# Shaping a minibinder for an Actinomadura madurae ATPase domain

How can a small helical protein cover a surface where greasy side chains lie right beside charged ones? Burying hydrocarbon is generally favorable, but burying a charge without a partner is costly. This is the problem posed by a site on a histidine kinase-like ATPase domain-containing protein from Actinomadura madurae, formed by helices and an adjoining loop.

Target sequence, possibly one domain of the protein: MIETTATDPVPPAHDDARWVVAHEPTLGAVRAAEGLLRAALRGWGIRDFKVIAAAQVAASELAGSAVRDRLDTGRSDDLDITVRLVRKREKCYVRIEVSHTAPGWPDESDWSARFTGLDLTPATFGTRRSDDYEGMWAEIDTTPA

Starting binder, 63 residues: SELEEFRKEQKKRFQEILDEFKKDPDAKPEMVEAMEKLFKEFDKDKDFTFKDFAKSFLKLLKS

Folding the sequences together gives this model.
């Protein structure tokens, strides 16, 4: 296990919880993303197995795609891994986002462009991109059926 | 290679998820069987991407 040795945020109050870690895009980042997610879900009292499993799959895919991008392109800038609750029209989602925020990242990066099209209930995936940010996210509906 | 090691780690993680699902009394045997078949395809076909696996796994969880 790669422990996040930076001072991780103290678990915040429910509904305001945002968990963030920075990590090199290695296998350790995948473990860090999964560990962060597990801690956040426990802190929020989310115990539905299907939600937990979908969220863990999503975290693994997001962080894993960044590891693959590093292996393909050499991009090694740290990843920011964020887990938070998002409320939309009386529904609550776990949102997982993996991103690079360093200025001047490579012109040839198409990491987030390659990730499109993954939209499967209970998980929805998407991207965010700007001049100094490239990220991919997943949202998992936590609403009971 | 590092990609192959990564692939093994991800499979191990998802196997742990399946094992937990098997403990759920509501787990349907046909869904367990479908997930096990998916894992075999992931092992067998190196061109079967982790993204493809994740999409299939999420679809099975939905049902």
């Amino acid at each position: 296990m790669i422990e996040t040795t930076a001072t991780d945020p103290v678990p915040p109050a429910h509904d305001d919880a945002r968990w963030v870690v920075a990590h090199e895009p290695t296998l350790g980042a995948v473990r860090a993303a999964e560990g962060l997610l597990r801690a956040a879900l426990r802190g929020w009292g989310i115990r539905d197995f299907k939600v937990i499993a979908a969220a863990q799959v999503a975290a693994s895919e997001l962080a894993g795609s960044a590891v693959r991008d590093r292996l393909d392109t050499g991009r090694s800038d740290d990843l920011d891994i964020t887990v938070r609750l998002v409320r939309k029209r009386e529904k609550c989602y776990v949102r997982i986002e993996v991103s690079h925020t360093a200025p001047g990242w490579p012109d040839e990066s198409d990491w987030s462009a390659r990730f499109t099209g993954l939209d499967l209930t209970p998980a929805t995936f998407g991207t965010r991109r700007s001049d100094d940010y490239e990220g991919m996210w997943a949202e998992i509906d936590t609403t009971p059926a | 290679s590092e990609l192959e090691e990564f692939r093994k780690e991800q499979k191990k993680r998802f196997q742990e998820i399946l094992d937990e699902f098997k403990k759920d009394p509501d787990a349907k045997p046909e869904m367990v069987e479908a997930m096990e078949k998916l894992f075999k395809e992931f092992d067998k076909d190196k061109d079967f991407t982790f993204k493809d696996f994740a999409k299939s796994f999420l679809k099975l969880l939905k049902s």

All structures, and all verdicts on whether a mutation helps, hurts or changes nothing, come from computation rather than measurement. Each variant is built on and compared with the current lead, initially the starting binder. Mutations come in pairs, so neither can take sole credit or blame. Mutated positions are always the binder's.

## E9->R + K62->R

What does arginine do near each end of the binder?

Result: Predicted binding is reduced, and the starting design stays. E9 forms a salt bridge with target R31, and K62 touches target T121. The variant cannot be placed reliably, but R9 may be repelled by R31.

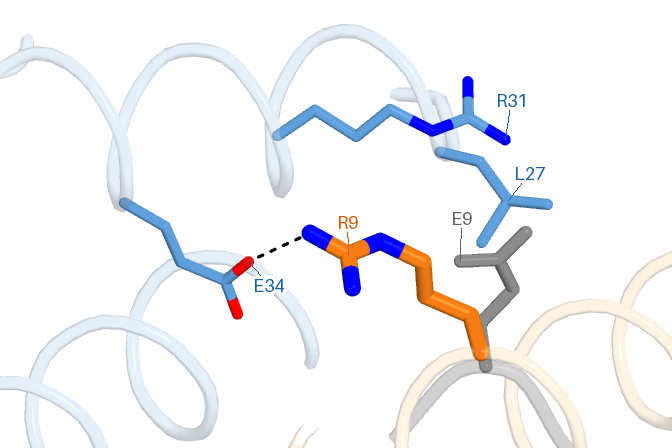
E9->R near target L27, R31 and E34, with the old side chain gray, the new one orange and target residues blue. The close-ups each come from a single predicted structure, whose polar contacts are dashed; some don't hold up in repeat predictions, and the text doesn't count them.

## E9->V + D24->H

What follows from removing two acids?

Result: Predicted binding is improved, and this variant becomes the current lead. V9 gives up the salt bridge and only grazes target L27. In a binder loop, H24 rests on target F49, whereas D24 has no lasting contact. Binder R13 also no longer sits near the like-charged target R31. Ring contact and less repulsion may outweigh the lost bridge.

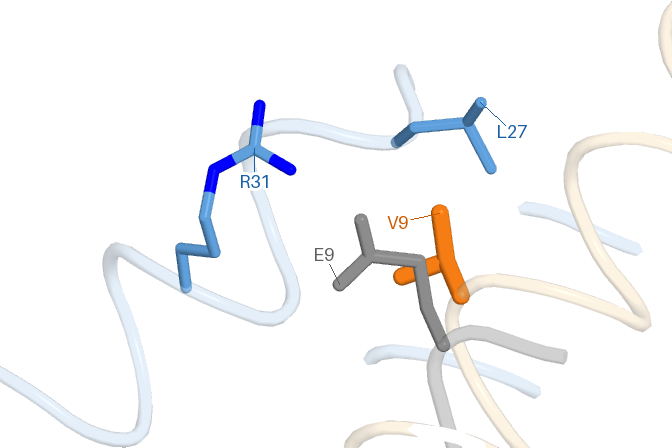
E9->V beside target L27 and R31.

## F50->I + F57->Y

Can two phenylalanines in helix 3 be exchanged?

Result: Predicted binding is greatly reduced, with no dependable pose, so the lead stands. F50 lies against target S60 and E61, and F57 against target A53 and V57. That nonpolar pair may leave a tyrosine hydroxyl without a partner.

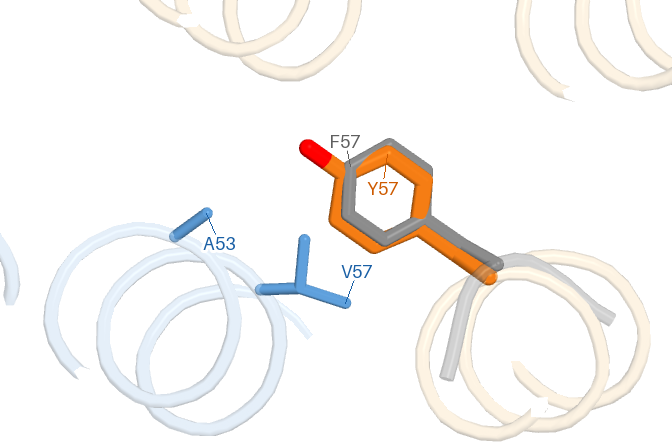
F57->Y with target A53 and V57.

## E2->D + R13->E

How does helix 1 take a shortened acid and a charge reversal?

Result: The pair is discarded, with predicted binding sharply reduced and placement uncertain. In the lead, E2 pairs with target R70 and R13 with target E34. E13 would probably turn the latter attraction into repulsion.

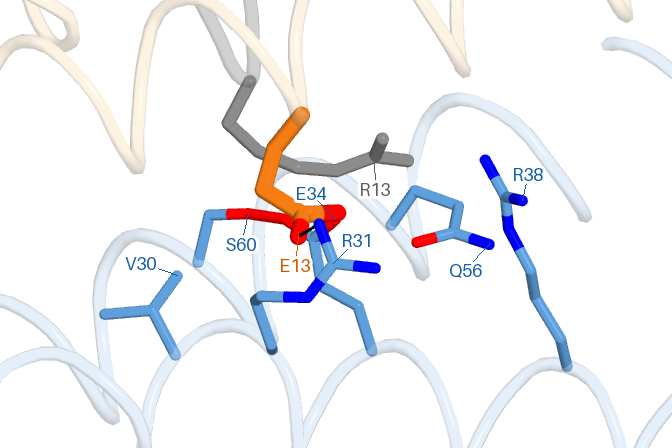
R13->E among target R31, E34 and R38.

## E2->Y + L58->M

What about a new ring and a more flexible hydrophobe?

Result: Predicted binding is strongly reduced, and the lead is kept. Tyrosine cannot reproduce the E2 salt bridge. L58 nestles among target A54, L120, A123 and F125, where methionine may fit less well, though no trustworthy pose shows this.

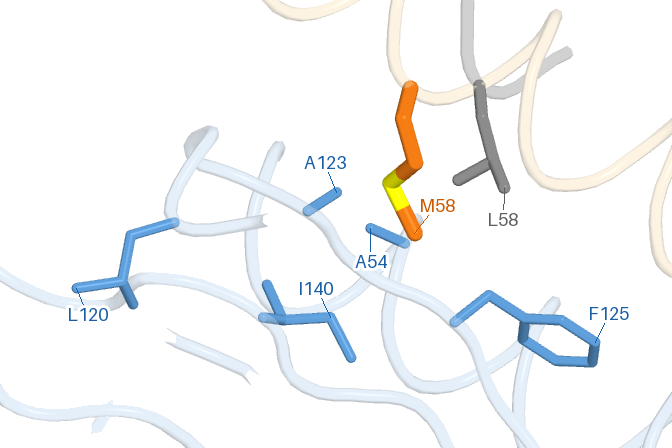
L58->M by target A54, L120, A123 and F125.

## E5->P + K55->Q

What happens with proline in helix 1 and an amide in helix 3?

Result: This variant is dropped because predicted binding is reduced. P5 merely brushes target L27, which E5 leans on. Q55 keeps target L120 but loses L118, and binder E2 loses its salt bridge. Proline may also distort the helix.

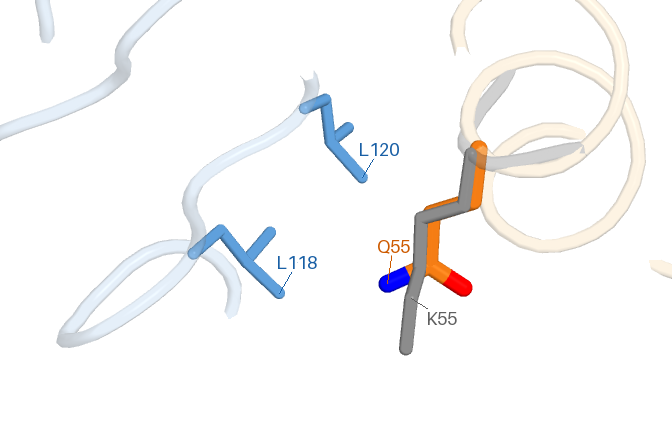
K55->Q next to target L118 and L120.

## F6->Y + F50->H

How do more polar rings fare?

Result: Predicted binding is improved, and both mutations carry forward. Y6 retains the contacts of F6 with target L27, G64, V67 and R68, adds L71, and hydrogen-bonds to the G64 backbone. H50 loses target S60 but hydrogen-bonds to target E61. Both rings appear to find partners for their polar atoms.

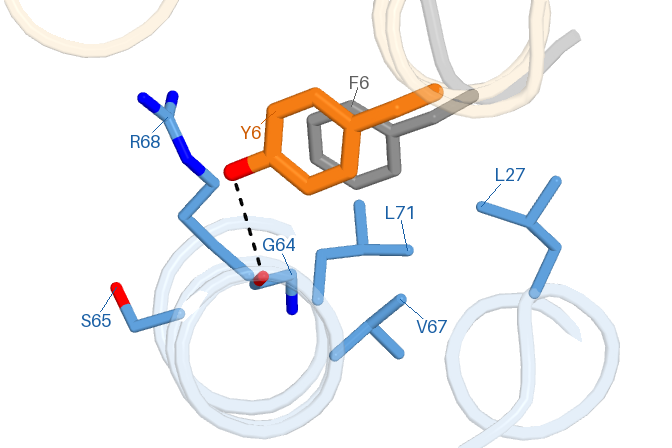
F6->Y amid target L27, G64, V67, R68 and L71.

## L3->N + I17->M

Can two branched hydrophobes in helix 1 be replaced?

Result: The lead holds, as predicted binding is reduced. N3 lets go of target R68. M17 keeps target Q56 and V57 but loses A53, suggesting a poorer fit than isoleucine. New contacts elsewhere with target F49 apparently fail to compensate.

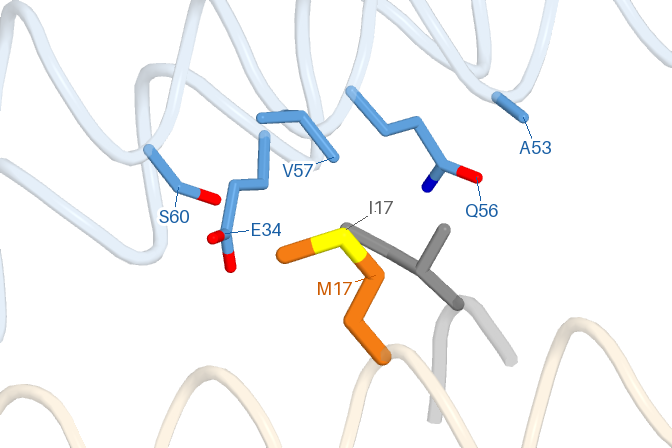
I17->M facing target A53, Q56 and V57.

## E2->F + K55->R

What comes of pairing phenylalanine with arginine?

Result: With predicted binding improved, this is the new lead. F2 abandons the salt bridge to target R70 and spreads over target L27, V67, R68 and L71. R55 trades the lysine's contact with target L118 for a salt bridge to target D119. Binder Y6 shifts its hydrogen bond to the target S65 backbone, and binder Q10 gains one to target E61. Broader packing and the new charge pair may both contribute.

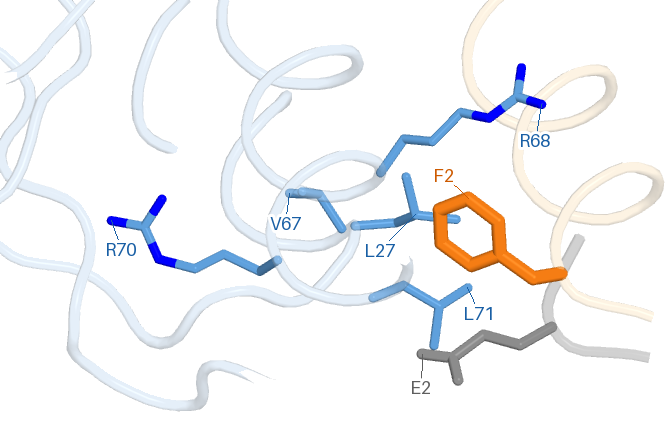
E2->F with target L27, V67, R68, R70 and L71.

## Y6->L + R55->N

What if both side chains shrink?

Result: Predicted binding is heavily reduced, so neither mutation stays. L6 still touches target L27 but cannot hydrogen-bond to S65. N55 meets target L118 instead of pairing with D119, and binder Q10 loses its bond to target E61. The missing polar links probably matter.

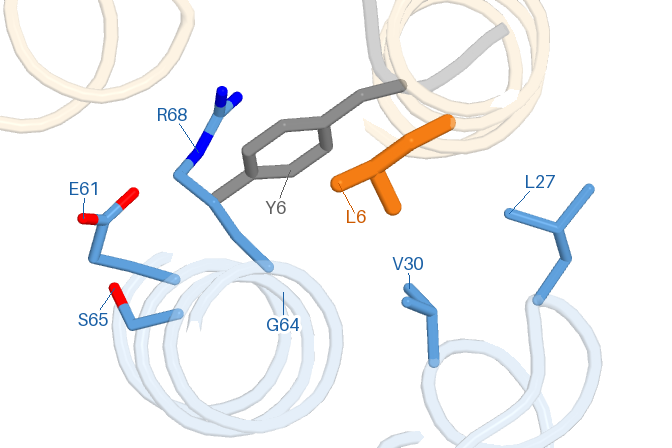
Y6->L near target L27, G64, S65 and R68.

## F21->W + A54->N

And if two side chains grow?

Result: Predicted binding is reduced, leaving the lead in place. W21 keeps target F49 but loses K50. N54 adds a hydrogen bond to target E61, while binder Y6 switches from target S65 to S60. With gains alongside losses, the contacts offer no clear explanation.

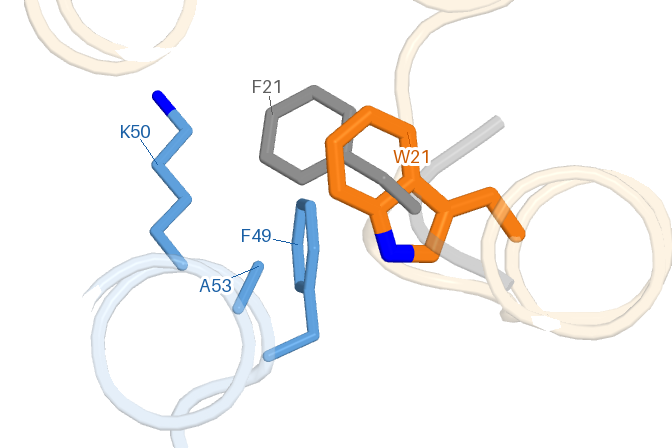
F21->W against target F49 and K50.

## K59->W + K62->E

Are two late lysines in helix 3 replaceable?

Result: Predicted binding is markedly reduced, and the variant, which has no credible pose, is set aside. K59 only skims target T121 and P122, and K62 rests on P122. These light contacts do not explain so large a loss.

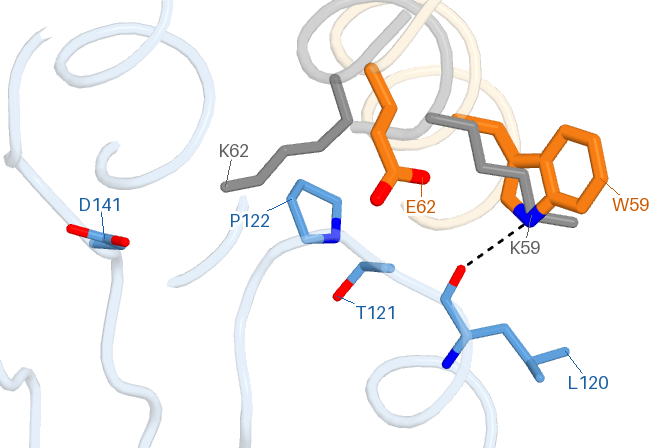
K62->E and K59->W near target L120, T121, P122 and D141.

## F2->Y + L58->A

What do an added hydroxyl and a trimmed leucine do?

Result: The lead remains, since predicted binding is greatly reduced and docking is uncertain. F2 covers a largely nonpolar patch, and L58 contacts target A54, L120 and P122, where alanine probably leaves a gap. Both Y2 variants also alter L58, so tyrosine's own effect is unknown.

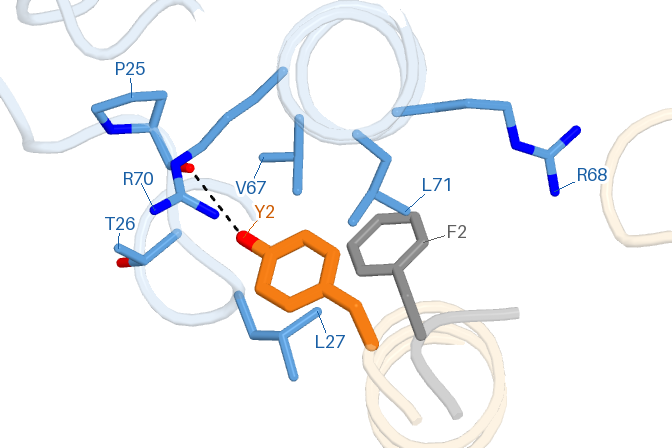
F2->Y beside target L27, V67, R68 and L71.

## R55->I + F57->L

How does helix 3 respond to two aliphatic side chains?

Result: Predicted binding is sharply reduced, and both are rejected. I55 touches target R114, F115, L118 and L120 but forfeits the D119 salt bridge. L57 loses target A53 and hardly reaches V57. Even new salt bridges elsewhere seem insufficient to offset these losses.

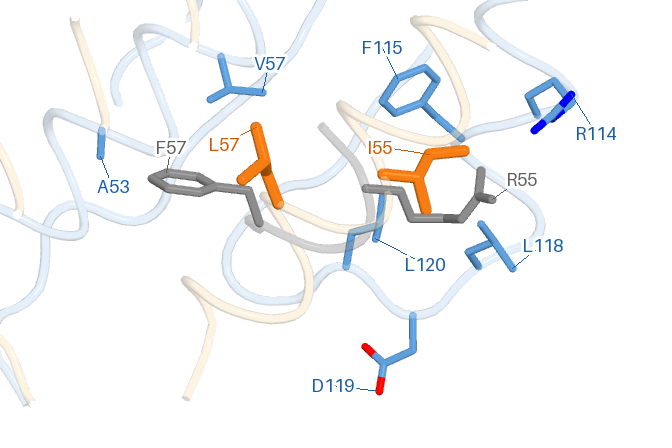
R55->I and F57->L with target A53, V57, L118, D119 and L120.

## Q10->Y + I17->Q

What if helix 1 gains a ring and relocates an amide?

Result: Predicted binding is severely reduced, and the lead is retained. Q10 hydrogen-bonds to target E61, while I17 covers target A53, Q56 and V57. The variant's pose is unresolved, but glutamine may be too polar for position 17.

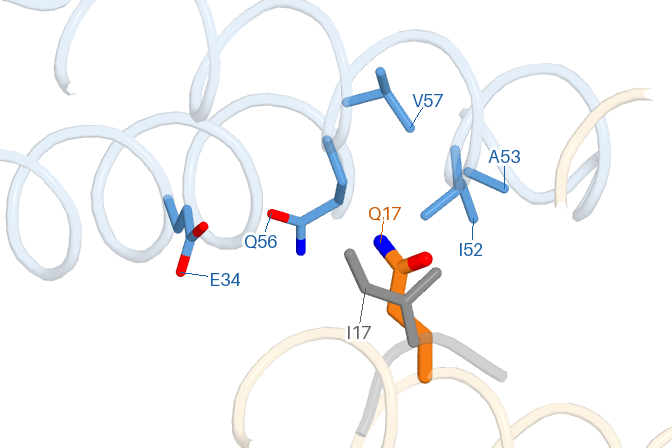
I17->Q near target A53, Q56 and V57.

## I17->E + H50->N

How do an acid and an amide perform here?

Result: This pair goes no further, with predicted binding greatly reduced and no reliable pose. E17 would put a charge against target A53 and V57, and N50 may not reproduce histidine's bond to target E61.

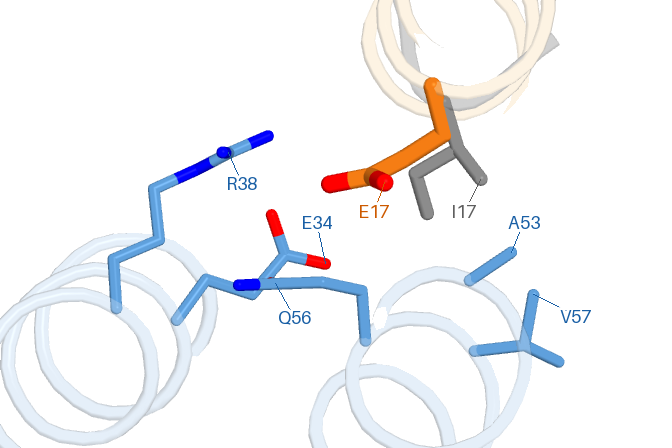
I17->E near target A53, Q56 and V57, with the variant laid onto the earlier design's pose.

## Q10->A + I17->F

What about one smaller and one larger hydrophobe?

Result: Predicted binding is strongly reduced, so the lead stays. A10 cannot hydrogen-bond to target E61, and F17 may crowd target A53 and V57, although the complex is too uncertain to tell.

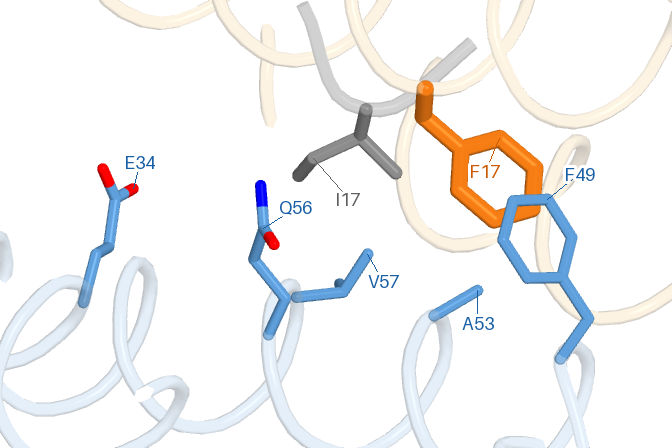
I17->F by target F49, A53, Q56 and V57.

## I17->L + H24->N

Do an isomer swap and a loop mutation matter?

Result: Predicted binding is greatly reduced, and the variant is passed over. The binder shifts, with L17 exchanging target V57 for F49 and N24 scarcely meeting the F49 ring that H24 rests on. Side-chain shape may matter as much as greasiness.

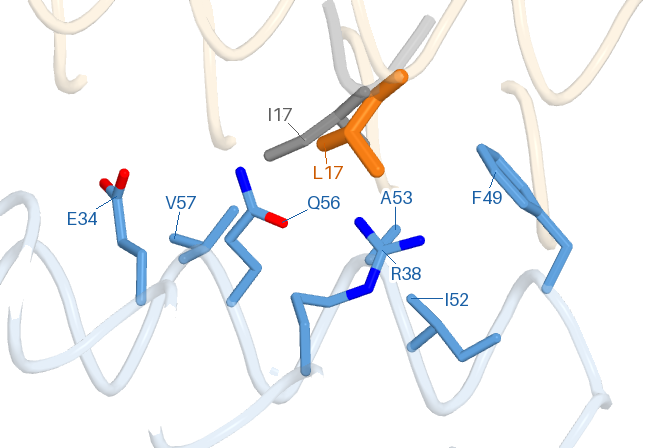
I17->L among target F49, A53, Q56 and V57.

## A54->R + R55->Q

Can the arginine move one position earlier?

Result: Predicted binding is sharply reduced, with no convincing pose, and the lead is unaltered. Binder A54 sits against target E61, where arginine may lack room despite its complementary charge. Q55 cannot form the salt bridge to target D119.

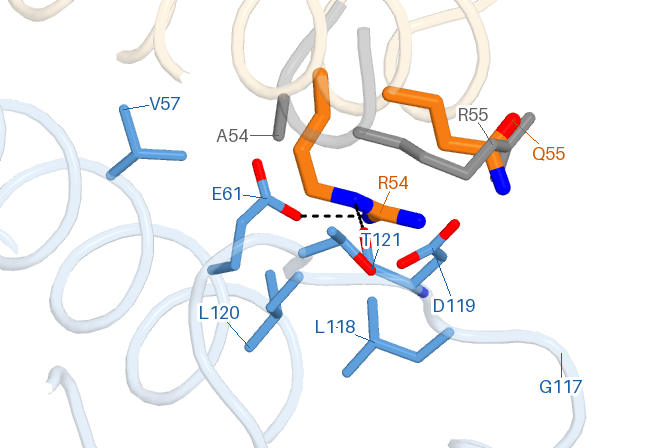
A54->R and R55->Q near target V57, E61 and D119.

## What this target wants from a binder

The best design combines E2->F + F6->Y + E9->V + D24->H + F50->H + K55->R. Its predicted binding is greatly improved over the start, and its interface is modelled with confidence.

Final sequence: SFLEEYRKVQKKRFQEILDEFKKHPDAKPEMVEAMEKLFKEFDKDKDFTHKDFARSFLKLLKS

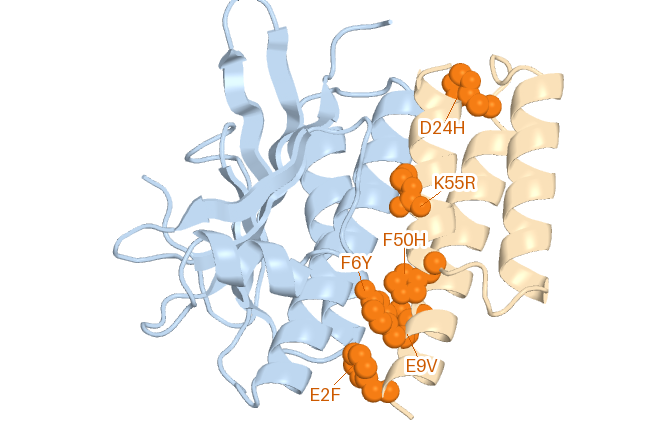
The final complex, with the target pale blue, the binder pale orange and side chains that differ from the start as orange spheres.

The predictions favor rings at the ends of the interface: binder F2 and Y6 around target L27, and binder F21 and H24 on target F49. Between them, they favor well-fitted hydrophobes, with binder I17 and F57 over target A53 and V57, and binder L58 against target A54 and L120. Small side chains serve at binder positions 9 and 54.

Polar groups do best with specific partners: binder Y6 with the target backbone, binder Q10 and H50 with target E61, binder R13 with target E34, and binder R55 with target D119. Salt bridges from binder positions 2 and 9 appear dispensable.

Within the limits of paired mutations, the predictions argue against replacing I17, F57 or L58, removing the positive charge at 13 or 55, and placing arginine at 9 or proline at 5.